Engineer: The target is an ErfK/YbiS/YcfS/YnhG family protein, with this sequence: MYLYKHNKVQSSVPISLGKNPIGTKEKEGDNKTPEGMFWISRKLCSSKYYRSLCISYPRPQDIVKAQAKGLNPGGNITIHAQPKWNADGHKDNYMLSRNWTEGCVAVTNKTMSQLWYAVREGVPVMIR

The starting design is this 63-residue minibinder: MTDEEFRALSARVAALSQRGDFRTAERLIRENIEAYLGNGAIIVNPDEDEPPTDEEALRRLRQ

Modelled complex:
Amino acid sequence: MYLYKHNKVQSSVPISLGKNPIGTKEKEGDNKTPEGMFWISRKLCSSKYYRSLCISYPRPQDIVKAQAKGLNPGGNITIHAQPKWNADGHKDNYMLSRNWTEGCVAVTNKTMSQLWYAVREGVPVMIR
Amino acid sequence: MTDEEFRALSARVAALSQRGDFRTAERLIRENIEAYLGNGAIIVNPDEDEPPTDEEALRRLRQ
């Protein structure tokens, strides 16, 4: 994952994606990460994960595409940090070595602390 | 775009998203996409082979 500011890559950080990381998310439960242009829709201090940056999935076009196939597009896709049992980061290498989410983008708690102050609601997120 | 103007743009996109107007929110982002490279954007690359160049980053954000 890359952060851009001042027309440059400011940082590059390792991430985990959905368990089924190839192809864009089409339905709830497919464990895929959505692909396309999104934005930070909300910032949450979540008790399950240290902090979460909600992204704008499902967009109207994602809903229409899923409904045409009789599917539920899902929701609650975020860039989020680690669970409480990894709050100190002792398992960060293990967690980053694999795609383990249901479609979210997972980062370390250290990375999330940096993101929280570097990005605001409305910032675009290109997933591709 | 100034930091103040970017904050106002981001606040408008957030407000539109909160009331469900994702079509207008996306249009505002796309119309101002070059400003986001100056002020803040995120690219998630599933392949992670190399960081995109500044030109490639702009091209992806323009999609």

How does it sit?

Analyst: Every structure and outcome here comes from computer prediction, with nothing measured in a lab. The binder's strand, residues 41 to 44, pairs with target Y2 and Y4 on one side and target P124, M126 and R128 on the other. Helices 1 and 2 gather around target W39, while a loop and helix 3 lie along target Y2 and Y4. Each variant is compared with its parent, the best design so far.

Engineer: Does E50->Y bind more tightly or more loosely than the parent?

Analyst: Neither; it is predicted to bind about as well, so the parent stays. This loop position hydrogen-bonds to target Y2 through its backbone, which either residue can do.

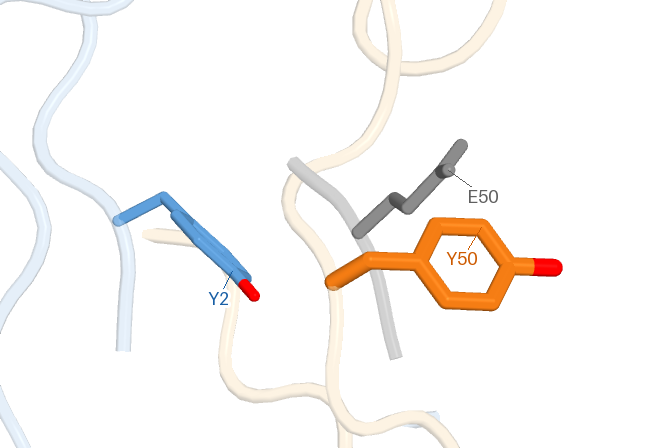
E50->Y beside target Y2, with the old side chain gray, the new one orange and target residues blue. Only one of the repeated predictions is pictured each time, with dashes for its possible hydrogen bonds; the discussion ignores those that don't recur across predictions.

Engineer: Should V13->A/G38->S be considered a gain-of-binding variant?

Analyst: No, it is predicted to lose binding and is set aside. In helix 1, V13 rests on target W39 and G122, whereas alanine only grazes G122. At the end of helix 2, serine keeps glycine's backbone bond to target H6. Lost packing is a plausible cause, but neither mutation is tested alone.

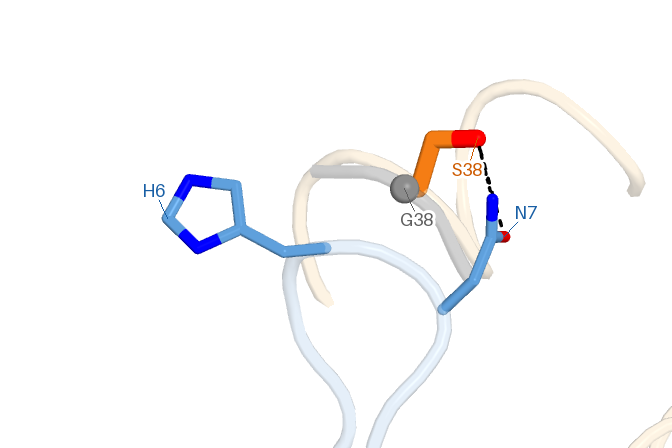
G38->S with target H6 and N7.

Engineer: What's the binding outcome of L37->Q?

Analyst: A predicted reduction, so leucine stays. Near the end of helix 2, it lies against target Y4 and N7 and makes backbone bonds with target H6 and N7. Glutamine loses those bonds and hardly reaches Y4 or N7. A polar amide probably suits the tyrosine ring less than a hydrophobic side chain does.

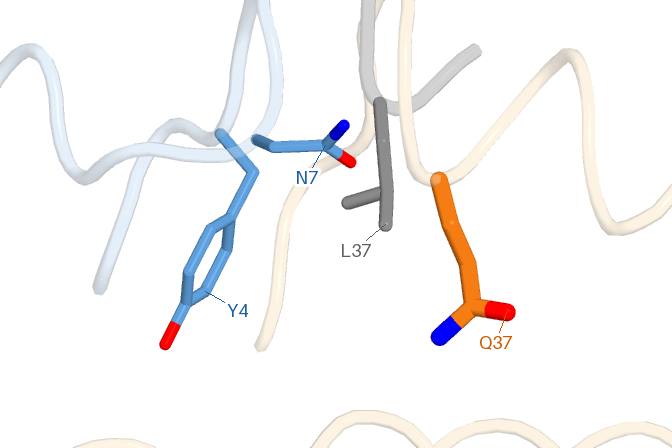
L37->Q with target Y4 and N7.

Engineer: Is S17->L likely to strengthen binding?

Analyst: No, it is expected to weaken it, and is dropped. The helix 1 serine hydrogen-bonds to target W39. Leucine trades that bond for packing against target W39, S41 and E121, while binder V13 loses its hold on target W39 and G122. The site seems to prefer a small polar group to extra bulk.

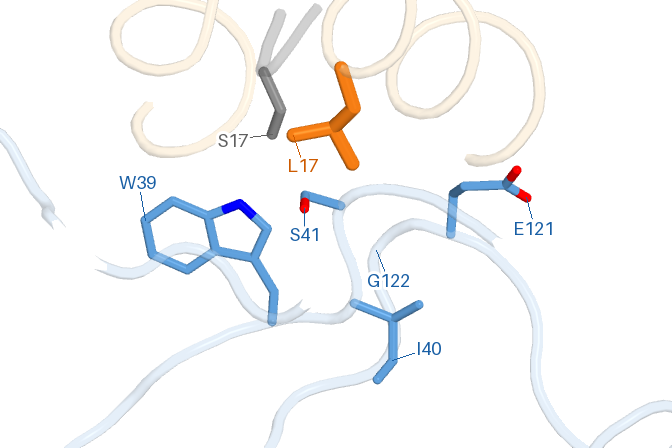
S17->L with target W39, I40, S41, E121 and G122.

Engineer: Briefly: R60->W and binding?

Analyst: It improves predicted binding and becomes the parent. In helix 3, arginine only brushes target M126 and R128, while tryptophan lies against both. A broad ring suits methionine and arginine neighbors, and the swap removes a positive charge near R128. That may outweigh the hydrogen bonds lost from binder L37 and E50.

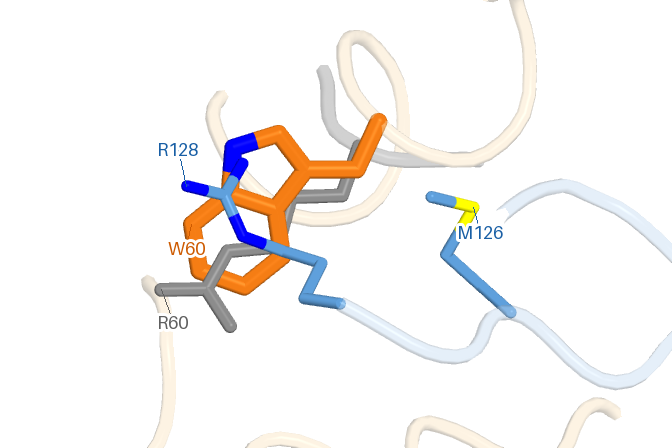
R60->W with target M126 and R128.

Engineer: What is the net effect of P52->Y?

Analyst: A large net loss in predicted binding, so proline stays. It sits in the loop before helix 3, against target Y2. Tyrosine leaves Y2, makes a backbone bond to target Y4, and both packs against and hydrogen-bonds to target R128. Those contacts don't explain the loss; perhaps the loop needs proline's rigidity.

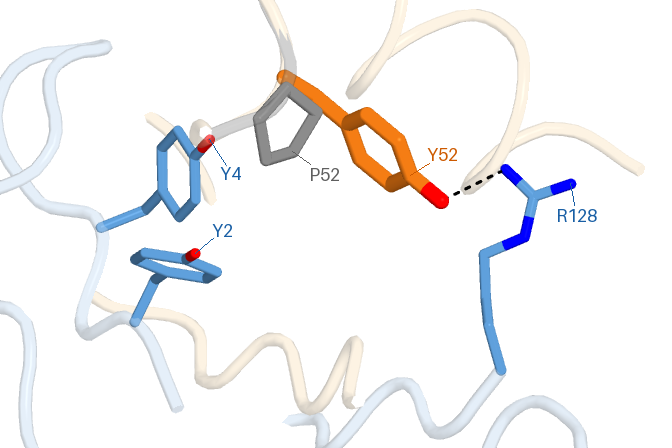
P52->Y with target Y2, Y4 and R128.

Engineer: Is L37->M tighter or looser than the parent?

Analyst: Tighter, by prediction, and it is carried forward. In this parent, leucine packs only against target Y4. Methionine keeps that and adds packing and a backbone bond with target N7. Being flexible like glutamine but hydrophobic like leucine, it may settle more easily while still covering the ring.

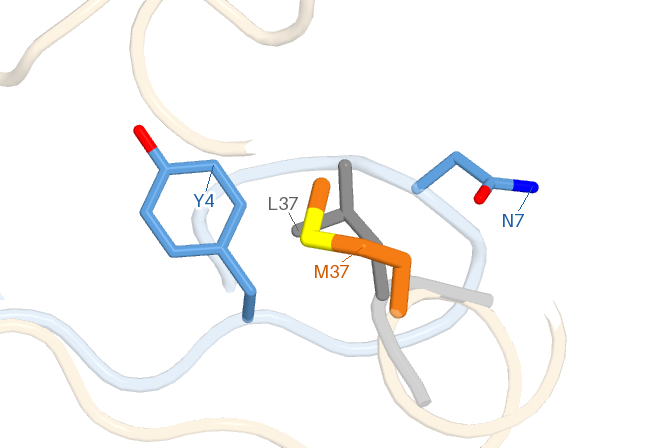
L37->M with target Y4 and N7.

Engineer: Does S17->A/A57->E count as a gain?

Analyst: No, it is predicted to lose a great deal of binding and is discarded. In the parent, S17 hydrogen-bonds to target W39 and helix 3's A57 touches target Y4. The variant has no reliable pose, so its contacts can't be read. Removing the hydroxyl or putting a charge against the ring could each hurt.

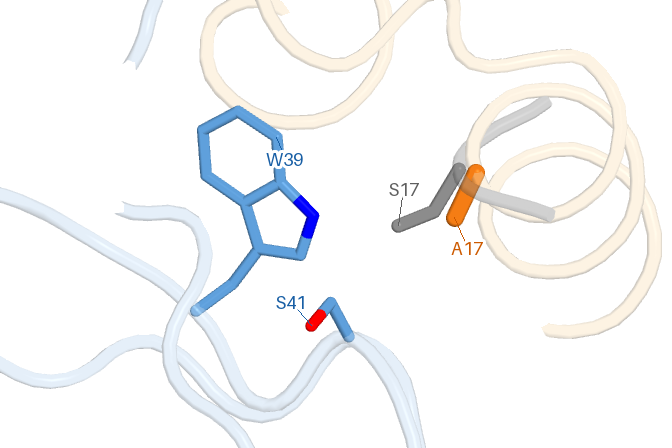
S17->A with target W39 and S41, the variant laid onto the parent's pose.

Engineer: What's the outcome of D54->V/L61->F?

Analyst: A predicted improvement, and both enter the parent. In helix 3, D54 only skims target Y4, N7 and K8, whereas valine sits against Y4. L61 touches target M126, and phenylalanine extends that to target M37 and P124. Both add hydrophobic coverage, which probably helps, though their shares can't be separated.

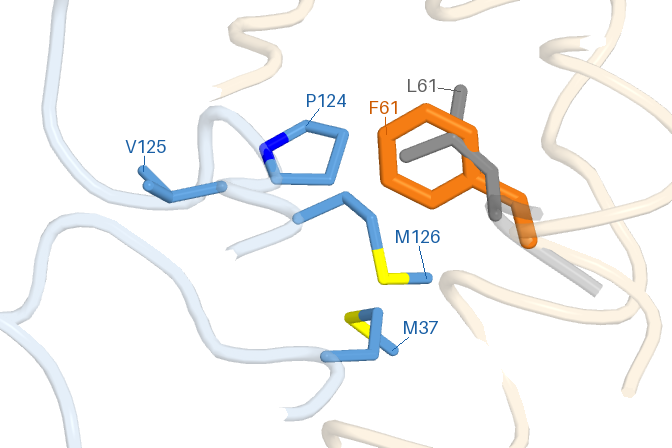
L61->F with target M37, P124, V125 and M126.

Engineer: Is F22->R/Y36->L likely to strengthen binding?

Analyst: No, it probably weakens it, according to the prediction, so the parent stands. Both lie in helix 2. Arginine keeps F22's contacts with target W39, S56 and P60 and adds hydrogen bonds to the backbone of target S56 and P58. Leucine, like Y36, touches target P124. Losing two aromatic rings may matter, as may lost contacts elsewhere, including binder I29 with target P124.

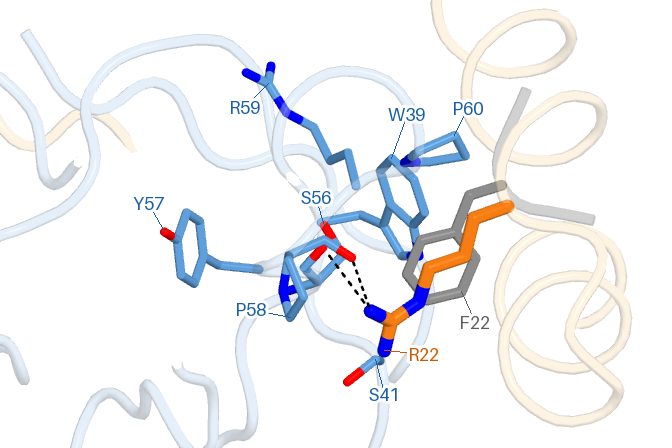
F22->R with target W39, S41, S56, Y57, P58, R59 and P60.

Engineer: In brief, E26->K/W60->S?

Analyst: It severely impairs predicted binding and isn't kept. Helix 2's E26 lies against target M37 and W39 and hydrogen-bonds to target Q61; lysine retains only M37 and brings positive charge near target R59. Serine at 60 hydrogen-bonds to target R128 but gives up tryptophan's packing on R128 and M126. Either mutation could be responsible.

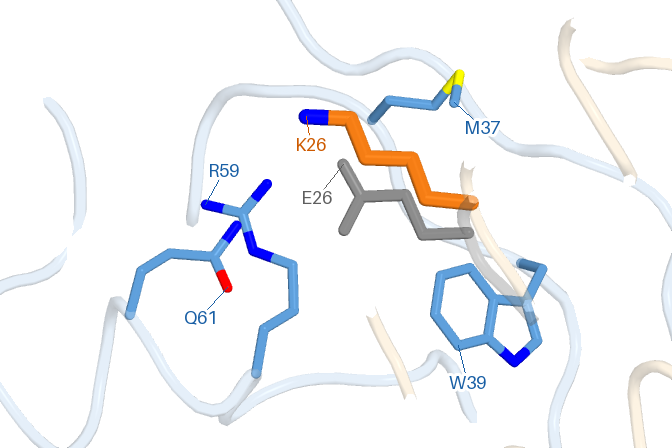
E26->K with target M37, W39, R59 and Q61.

Engineer: What net effect does I42->N have?

Analyst: A large predicted loss, so isoleucine stays. It nestles against target M1, V123 and V125 while its backbone pairs with target P124 and M126. Asparagine loses all of this, instead bonding to the backbone of target Y2 and touching target Y4. The strand appears to shift, probably because an amide fits poorly among those hydrophobic residues.

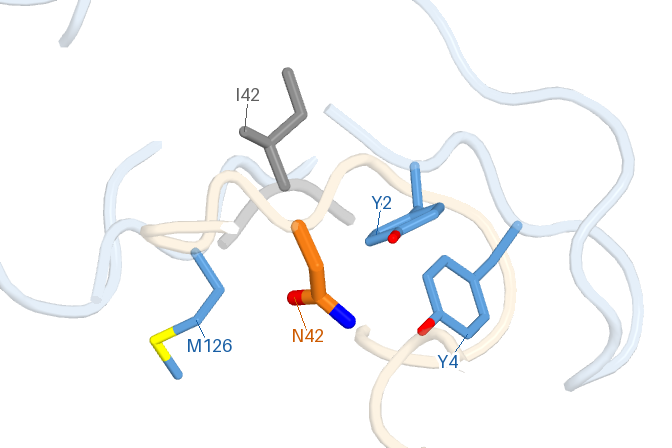
I42->N with target Y2, Y4 and M126, the old binder laid onto the new pose.

Engineer: Does A25->L/A41->V bind more tightly or more loosely?

Analyst: More loosely in the prediction, and both alanines stay. Position 25, in helix 2, still touches target W39. Position 41, in the strand, keeps its backbone bond with target Y4 and its contact with target P124. The larger side chains find no new partners and may crowd the fit, since binder F22 loses target S56 and binder A57 loses target Y4.

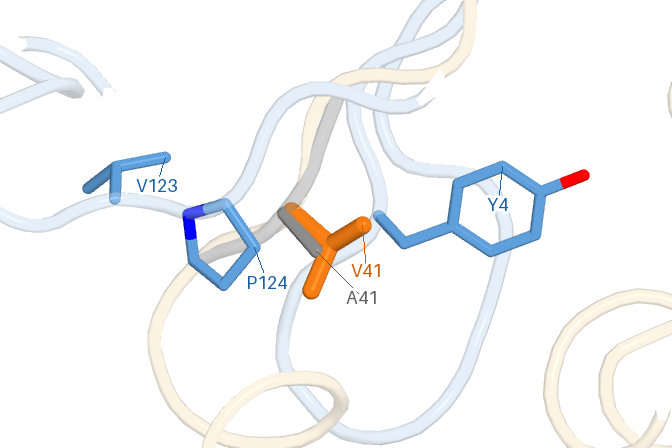
A41->V with target Y4, V123 and P124.

Engineer: Is A14->Q/D49->E a gain-of-binding variant?

Analyst: No, predicted binding is unchanged, as is the parent. In helix 1, glutamine packs against and hydrogen-bonds to target E121, which alanine scarcely reaches. Loop position 49 only grazes target Y2 with either acid. The new bond may do little more than replace bonds to water.

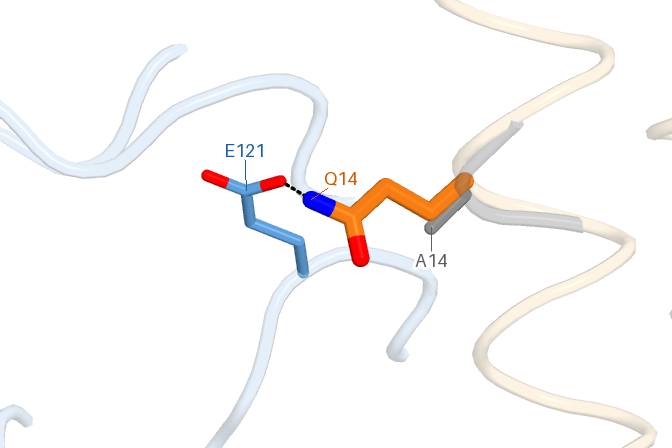
A14->Q with target E121.

Engineer: What's the binding outcome of S17->L/I42->W?

Analyst: A predicted reduction, and neither is kept. Leucine again gives up the hydrogen bond to target W39, touching W39 and target E121 instead. Tryptophan preserves I42's pairing and packing and also reaches target L3, L53, I79, L115 and V119, but binder A25 loses target W39 and binder E26 loses target M37. Since S17->L alone fared worse on an earlier parent, tryptophan's own effect is uncertain.

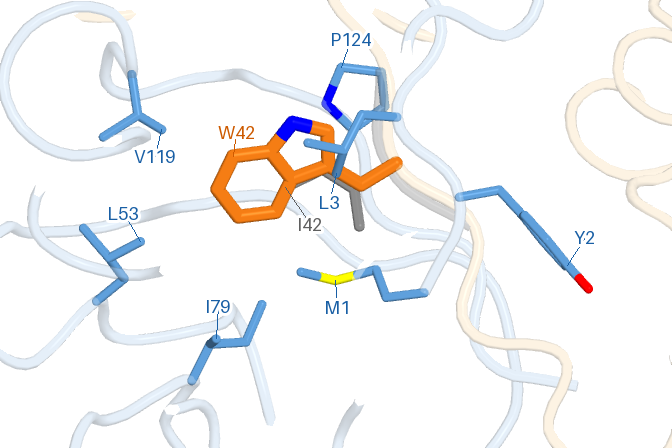
I42->W with target M1, Y2, L3, L53, I79, V119 and P124.

Engineer: Is E50->Y likely to strengthen binding in this parent?

Analyst: No, it is expected to be neutral, so glutamate stays. Here E50 hardly meets target Y2, and tyrosine restores the backbone bond. That bond seems to count for little.

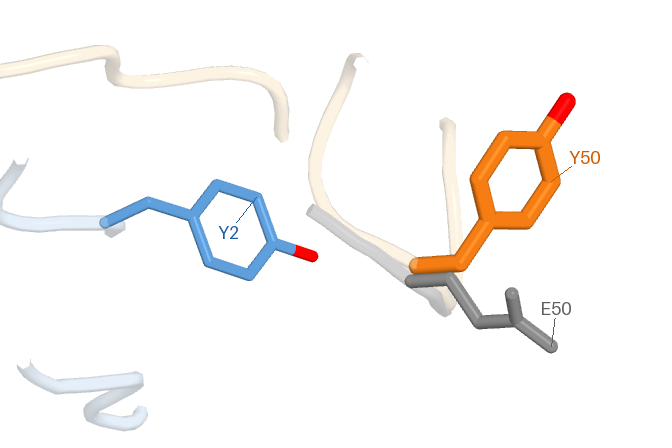
E50->Y with target Y2.

Engineer: Briefly: A14->R/L16->A and binding?

Analyst: The pair improves predicted binding and is kept. Both are in helix 1. Arginine lies against target E121, which alanine barely reaches, and the opposite charges may help, although target R120 is also close and would repel it. Position 16 has no lasting target contact with either residue, but an indirect contribution can't be excluded.

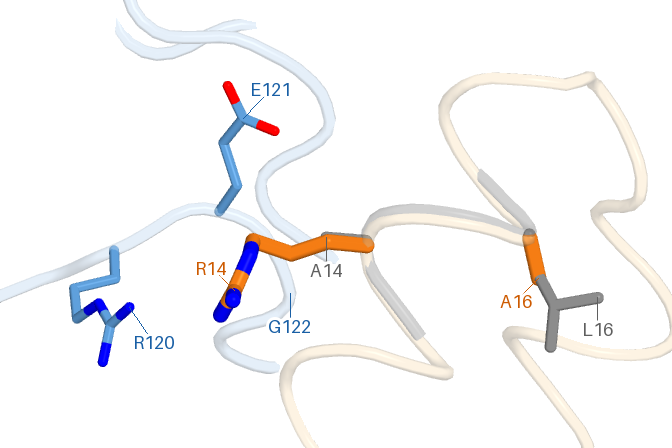
A14->R/L16->A with target R120, E121 and G122.

Engineer: Which design is best overall?

Analyst: The one carrying A14->R/L16->A/L37->M/D54->V/W-for-R at 60/L61->F. It is predicted to bind far better than the start, with a confidently modelled interface. Its sequence is: MTDEEFRALSARVRAASQRGDFRTAERLIRENIEAYMGNGAIIVNPDEDEPPTVEEALRWFRQ

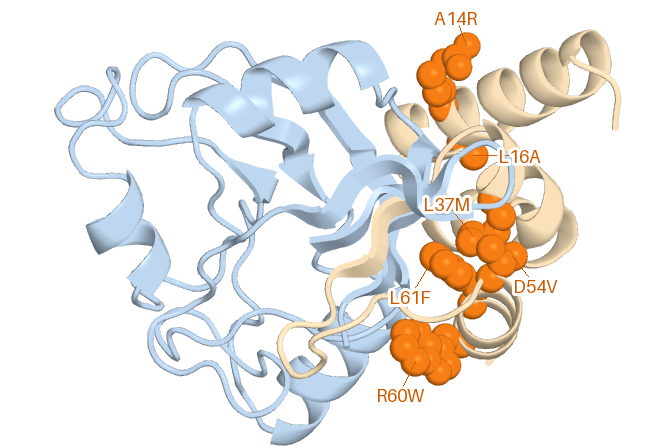
The final complex, with the target pale blue, the binder pale orange and side chains that differ from the start as orange spheres.

Engineer: What does this target want from a binder?

Analyst: The predictions favor a strand at binder positions 41 to 44, paired on both sides and anchored by hydrophobic I42 against target M1, V123 and V125. Around it they favor methionine at 37 against target Y4, proline at 52, and tryptophan at 60 over target M126 and R128. Valine at 54 with phenylalanine at 61 adds hydrophobic coverage, and arginine at 14, facing target E121, is favored together with alanine at 16.

Around target W39, they favor a small hydrogen-bonding serine at binder position 17. Evidence from paired mutations also supports keeping aromatic F22, acidic E26 and small residues at 25 and 41. They disfavor polar amides at 37 and 42, leucine at 17 and tyrosine at 52, while the changes at 49 and 50 offer no evident gain. Extra contacts alone don't ensure better predicted binding, especially when neighboring ones are lost.